Antibody variants against a flavin reductase like domain-containing protein

Target sequence: MGTRGLSGELINRVTWKIPNALALVGSRAGDERNAMTTSWITQLAMEPVLVGVGIDNKAVTRRLIGEGGAFSVNLWNADDTRAFVKFSKPAIYEVGDRGATLNGRPVRDGVTGVPIFDEAIVWIECEVRQTHDLGSHTLFIGEVVDLAINDDDARAAAMSDTRMKYGGVRRGGH

Starting antibody Fv, with heavy (H:) and light (L:) chains each numbered sequentially: VH: QVQLVQSGAEVKKPGSSVKVSCKASGGTFSYSYLHWVRQAPGQGLEWIGRILPKRDKANYNQKFKGRATITADKSTSTAYMELSSLRSEDTAVYYCARGGPGPNYPFVYWGQGTLVTVSS VL: QIQLTQSPSSLSASVGDRVTITCSASSSIEAIYWYQQKPGKAPKAWIYYTSKLESGVPSRFSGSGSGTDYTLTISSLQPEDFATYYCQQFQGPTVTFGGGTKVEIK

All structures and binding outcomes here are computed predictions about the interface, and none has been checked by experiment.

1. What does H:K57Y, in CDR-H2, do to the starting design? Prediction: the modelled interaction gets stronger. Lysine forms a salt bridge with target E143 but sits near the positive target R129. Tyrosine hydrogen-bonds to both and rests against target V145, so relief of repulsion and added packing may each help. This mutant becomes the parent, the design on which further swaps are made.

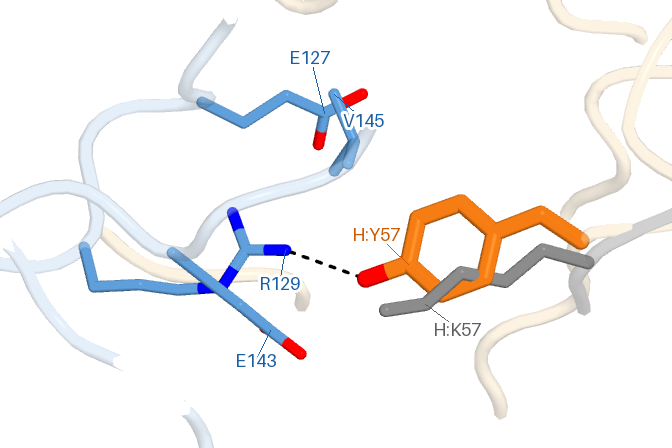
H:K57Y beside target E127, R129, E143 and V145, with the old side chain gray, the new one orange and target residues blue. The close-ups each come from a single predicted structure, whose polar contacts are dashed; a bond that most other predictions lack is treated as absent in the text.

2. How does the parent respond to H:R50Q, also in CDR-H2? Prediction: the modelled interaction gets much weaker. Arginine pairs with target E127, despite lying near target R129. The mutant cannot be placed reliably, but losing a positive charge near that glutamate is a plausible cause.

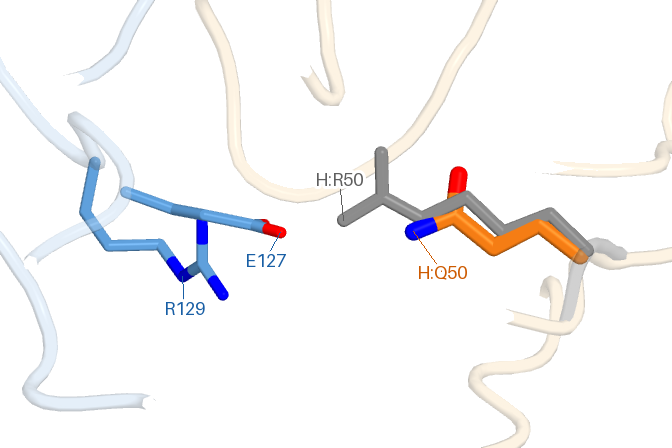
H:R50Q with target E127 and R129.

3. What comes of H:Y31F+H:R55A+H:Y57D? Prediction: a far weaker modelled interaction, with no dependable binding geometry. In the parent, H:Y31 grazes target G110 and V111, while H:R55 lies against V111 and pairs with target D146. Alanine cannot form that salt bridge, and aspartate would put negative charge near target E143. No single swap can be blamed.

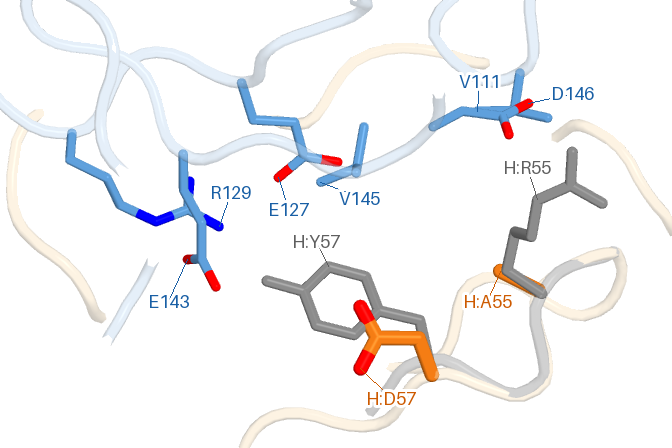
H:R55A+H:Y57D among target V111, R129, E143, V145 and D146.

4. What is the effect of L:E30S, in CDR-L1? Prediction: the modelled interaction weakens sharply. Glutamate makes a salt bridge with target R62 and touches target G66, both helical residues. Serine is short and neutral and presumably cannot replace that pairing, although the mutant's own contacts are uncertain.

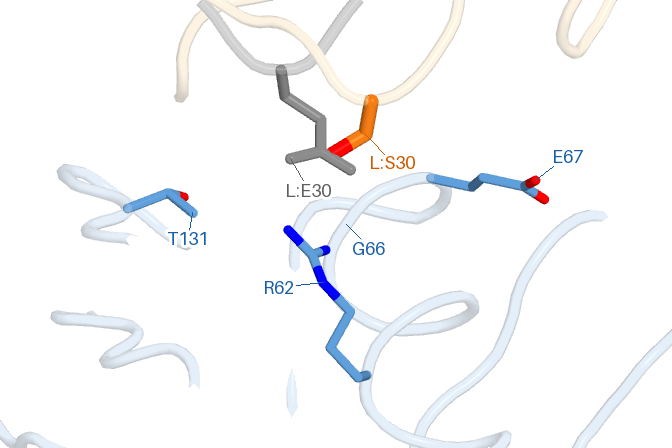
L:E30S near target R62, G66, E67 and T131.

5. How does H:P103N, in CDR-H3, fare? Prediction: the modelled interaction is much weaker. Proline nestles against target G69, A70 and E127. Its compact ring may suit the small glycine and alanine while bracing the antibody loop. With the more flexible, polar asparagine, no trustworthy placement emerges.

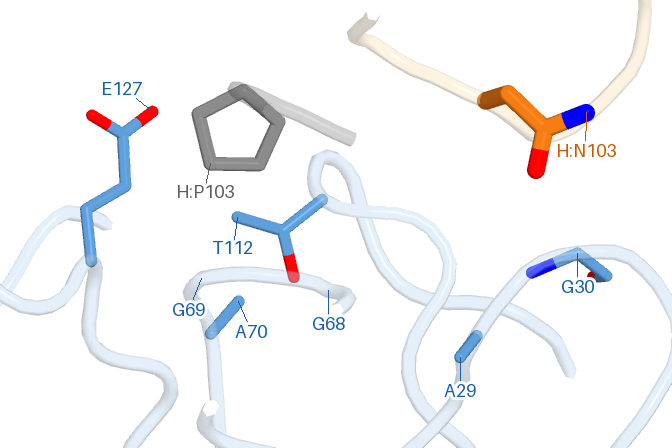
H:P103N amid target G68, G69, A70, T112 and E127.

6. What if H:Y57H exchanges one ring for another? Prediction: the modelled interaction stays about the same, and the parent is kept. Histidine holds none of tyrosine's contacts steadily, H:L52 and H:R55 lose their packing against target V111, and L:K52 comes near the like-charged target R63. These contacts do not explain the tie.

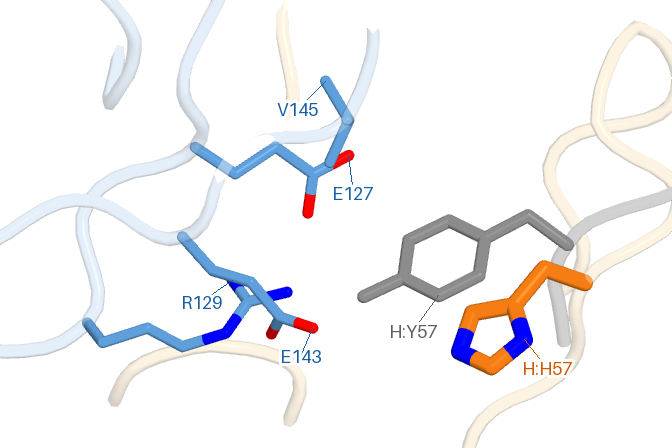
H:Y57H facing target E127, R129, E143 and V145.

7. What does H:R55Y do in CDR-H2? Prediction: it greatly weakens the modelled interaction. Arginine offers a long stem to target V111 and a positive tip to target D146. Tyrosine lacks the charge, a likely reason for the loss, though this mutant's position on the target is unresolved.

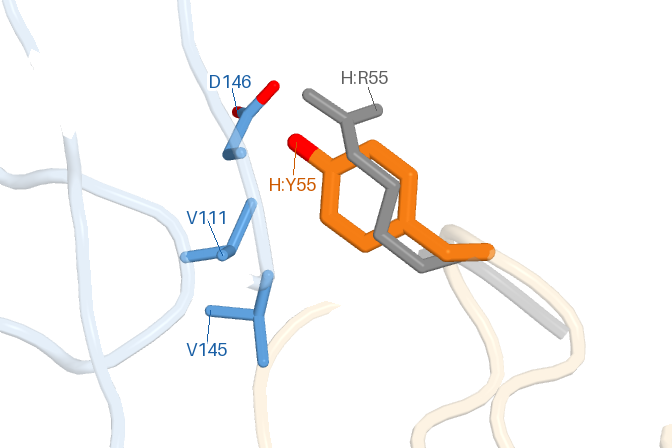
H:R55Y alongside target V111, V145 and D146.

8. And the combination H:R55Y+H:P101L+L:Q91Y? Prediction: the modelled interaction is weaker than the parent's. H:Y55 still touches target V111, but a hydrogen bond replaces the salt bridge to target D146. H:L101 meets target D109 and G113, whereas proline meets target R28. In CDR-L3, L:Y91 trades a glancing contact with target R129 for a hydrogen bond to the target G66 backbone. Elsewhere, H:Y57 loses its packing against target V145, and H:G102 its backbone bond to target T112. The decline is smaller than with H:R55Y alone, so one or both added swaps may partly compensate.

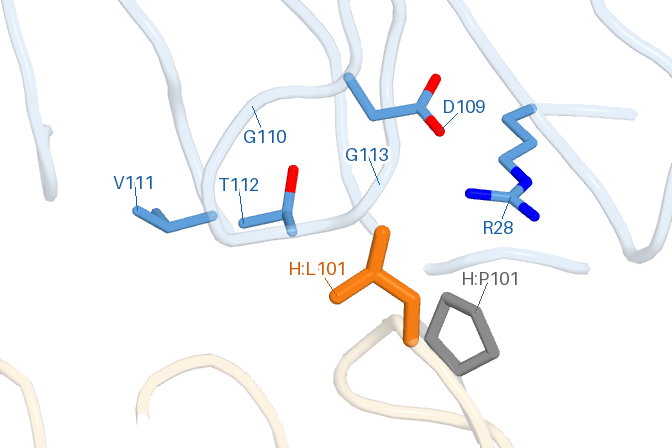
H:P101L with target R28, D109, T112 and G113.

9. Where does H:Y57T lead? Prediction: to a much weaker modelled interaction, without a reliable bound arrangement. Threonine keeps a hydroxyl but lacks tyrosine's reach toward target R129, E143 and V145. Since histidine is tolerated without steady hydrogen bonds, ring shape may matter more than the hydroxyl.

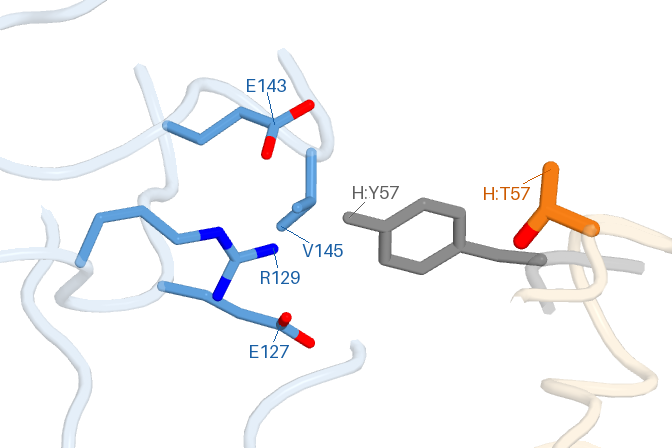
H:Y57T next to target E127, R129, E143 and V145.

10. What happens with L:Y49K, in CDR-L2? Prediction: the modelled interaction becomes far weaker. Tyrosine lies across target G66 and E67 on the helix. Lysine could in principle pair with the glutamate, but no convincing complex appears, suggesting that a broad packing surface counts for more here.

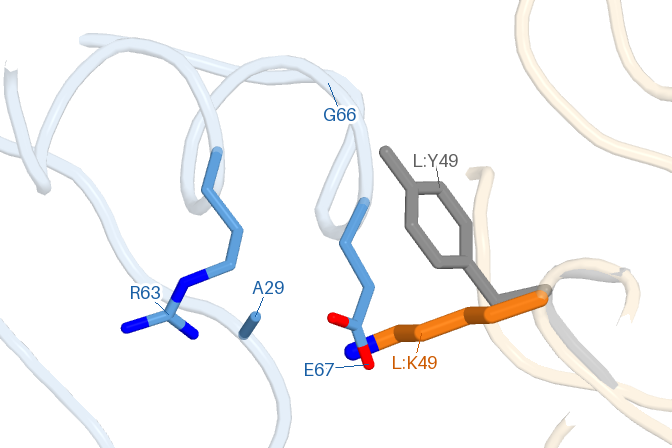
L:Y49K by target R63, G66 and E67.

11. How does CDR-H3 take H:P103H? Prediction: the modelled interaction weakens greatly, and the mutant's placement is uncertain. Histidine may be too bulky for proline's niche against target G69, A70 and E127, and like asparagine it gives up proline's backbone restraint.

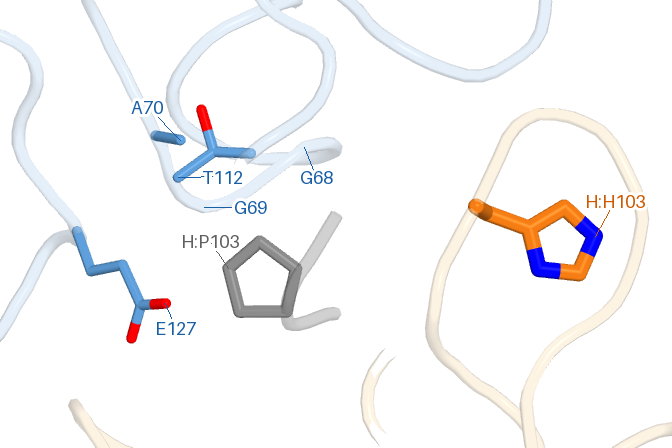
H:P103H and target G68, G69, A70, T112 and E127.

12. What about H:P101Q, in the same loop? Prediction: the modelled interaction gets stronger. Packing shifts from target R28 to target G113, while H:G102 loses its backbone hydrogen bond to target T112. These changes do not clearly explain the gain, though a flexible polar side chain may suit this stretch. The mutant, carrying H:K57Y+H:P101Q, becomes the parent.

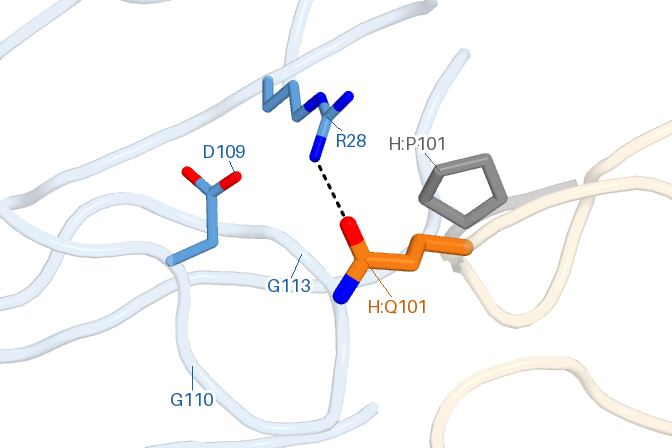
H:P101Q near target R28, D109, G110 and G113.

13. What does H:Y57N do to this parent? Prediction: the modelled interaction comes out much weaker. Tyrosine here hydrogen-bonds to target R129, while the mutant's contacts cannot be assigned. As with threonine, a small polar group seems a poor substitute for an aromatic ring.

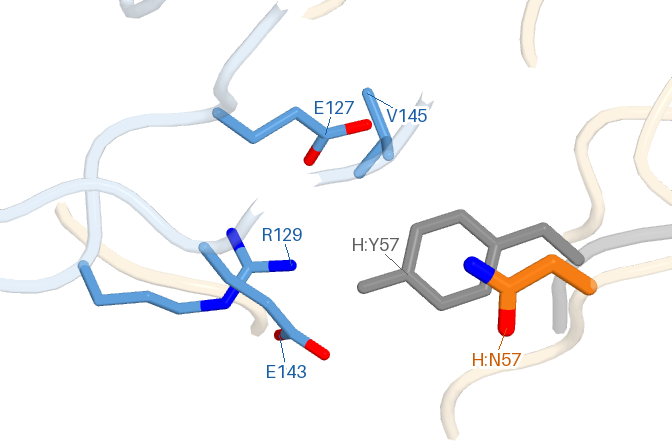
H:Y57N beside target E127, R129, E143 and V145.

14. How does L:Y49V compare with the parent? Prediction: its modelled interaction is far weaker, with no settled binding mode. Valine is hydrophobic but probably too short to cover target G66 and E67 as tyrosine does. Together with the lysine result, this points to the flat ring.

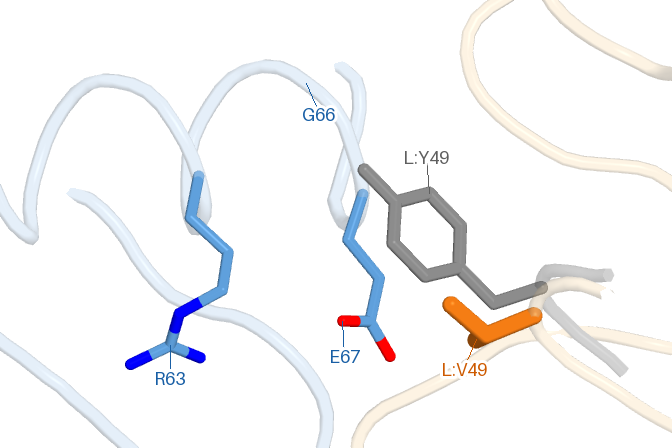
L:Y49V with target R63, G66 and E67.

15. What follows from H:P103T+H:N104Q+L:Y33T? Prediction: a large weakening of the modelled interaction. In the parent, H:P103 fits against target G69, A70 and E127, H:N104 touches target G68, and L:Y33 brushes target E67. The mutant's geometry is uncertain. Losing proline is a reasonable suspect, but these swaps are not tested separately.

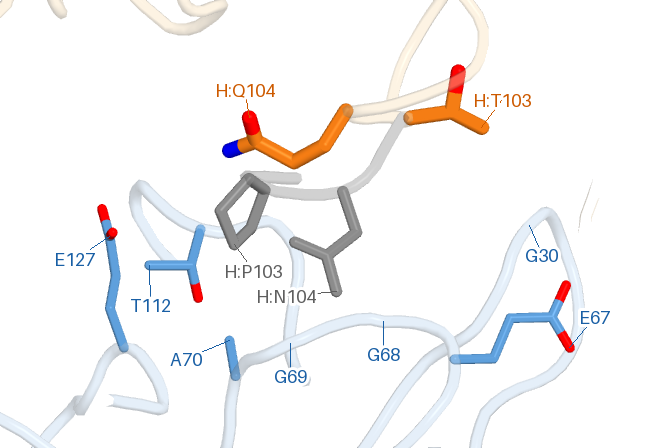
H:P103T+H:N104Q among target E67, G68, G69, A70 and E127.

16. What does H:R50K+H:R55K+H:A58T do to CDR-H2's fit? Prediction: the modelled interaction grows stronger. H:K55 keeps the salt bridge to target D146 and adds packing against it and target V111. H:K50 loses both the pairing with target E127 and the closeness to target R129, holding no steady contact, and position H:58 has none before or after. H:Y57 shifts its hydrogen bond from target R129 to the target V145 backbone, while H:Q101 gains a bond to the target V111 backbone and contact with target T112. The credit belongs to the set, which is carried forward into the parent.

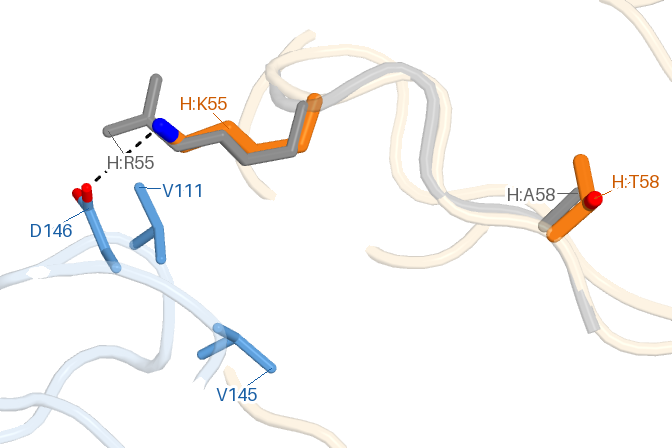
H:R55K+H:A58T alongside target V111, V145 and D146.

17. What is the result of H:Q101Y? Prediction: the modelled interaction gets weaker, so the parent stays. Glutamine hydrogen-bonds to the backbone of target G110 and V111 and touches target T112 and G113. Tyrosine instead leans on target R28 and G113. The bond from H:G102 to target T112 returns, but apparently does not make up for glutamine's contacts.

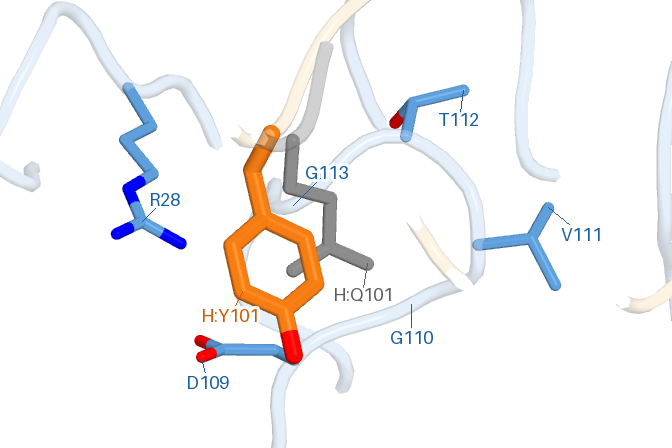
H:Q101Y amid target R28, G110, V111, T112 and G113.

The best design overall is mutant 16, which carries H:R50K+H:R55K+H:K57Y+H:A58T+H:P101Q and has a much stronger modelled interaction than the start.

Its sequence: VH: QVQLVQSGAEVKKPGSSVKVSCKASGGTFSYSYLHWVRQAPGQGLEWIGKILPKKDYTNYNQKFKGRATITADKSTSTAYMELSSLRSEDTAVYYCARGGQGPNYPFVYWGQGTLVTVSS VL: QIQLTQSPSSLSASVGDRVTITCSASSSIEAIYWYQQKPGKAPKAWIYYTSKLESGVPSRFSGSGSGTDYTLTISSLQPEDFATYYCQQFQGPTVTFGGGTKVEIK

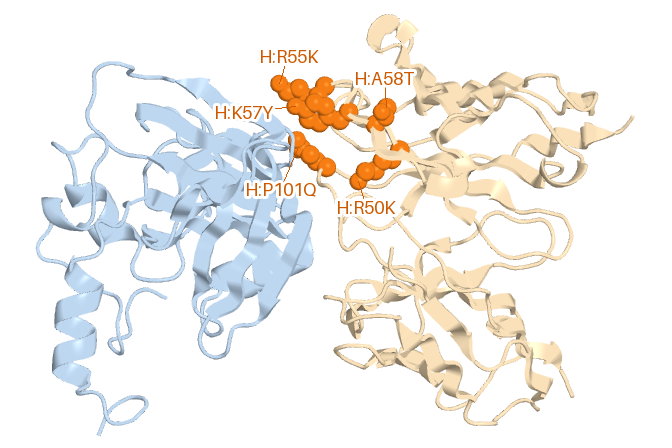
The whole final complex, with the target pale blue, the binder pale orange and side chains that differ from the start as orange spheres.

Along the target's strands, the predictions favor a positive side chain at H:55 to pair with target D146, and an aromatic ring at H:57, tyrosine or histidine, near target V145. Positive charge also seems useful at H:50, even without a steady salt bridge. In CDR-H3, they favor glutamine at H:101, which reaches the backbone of target G110 and V111, and compact proline at H:103 against target G69 and A70. At the target's helix, they favor acidic L:E30 opposite target R62 and the ring of L:Y49 over target G66 and E67.

Other contacts complete the modelled interface but are not tested individually: H:Y31 with target V111, H:Y33 with target E127, H:N104 and L:K52 with target E67, and L:P93 with target R129.

The predictions argue against removing the charge at H:50, H:55 or L:30, placing small polar residues at H:57, putting tyrosine in place of H:Q101, and replacing H:P103 or the ring of L:Y49.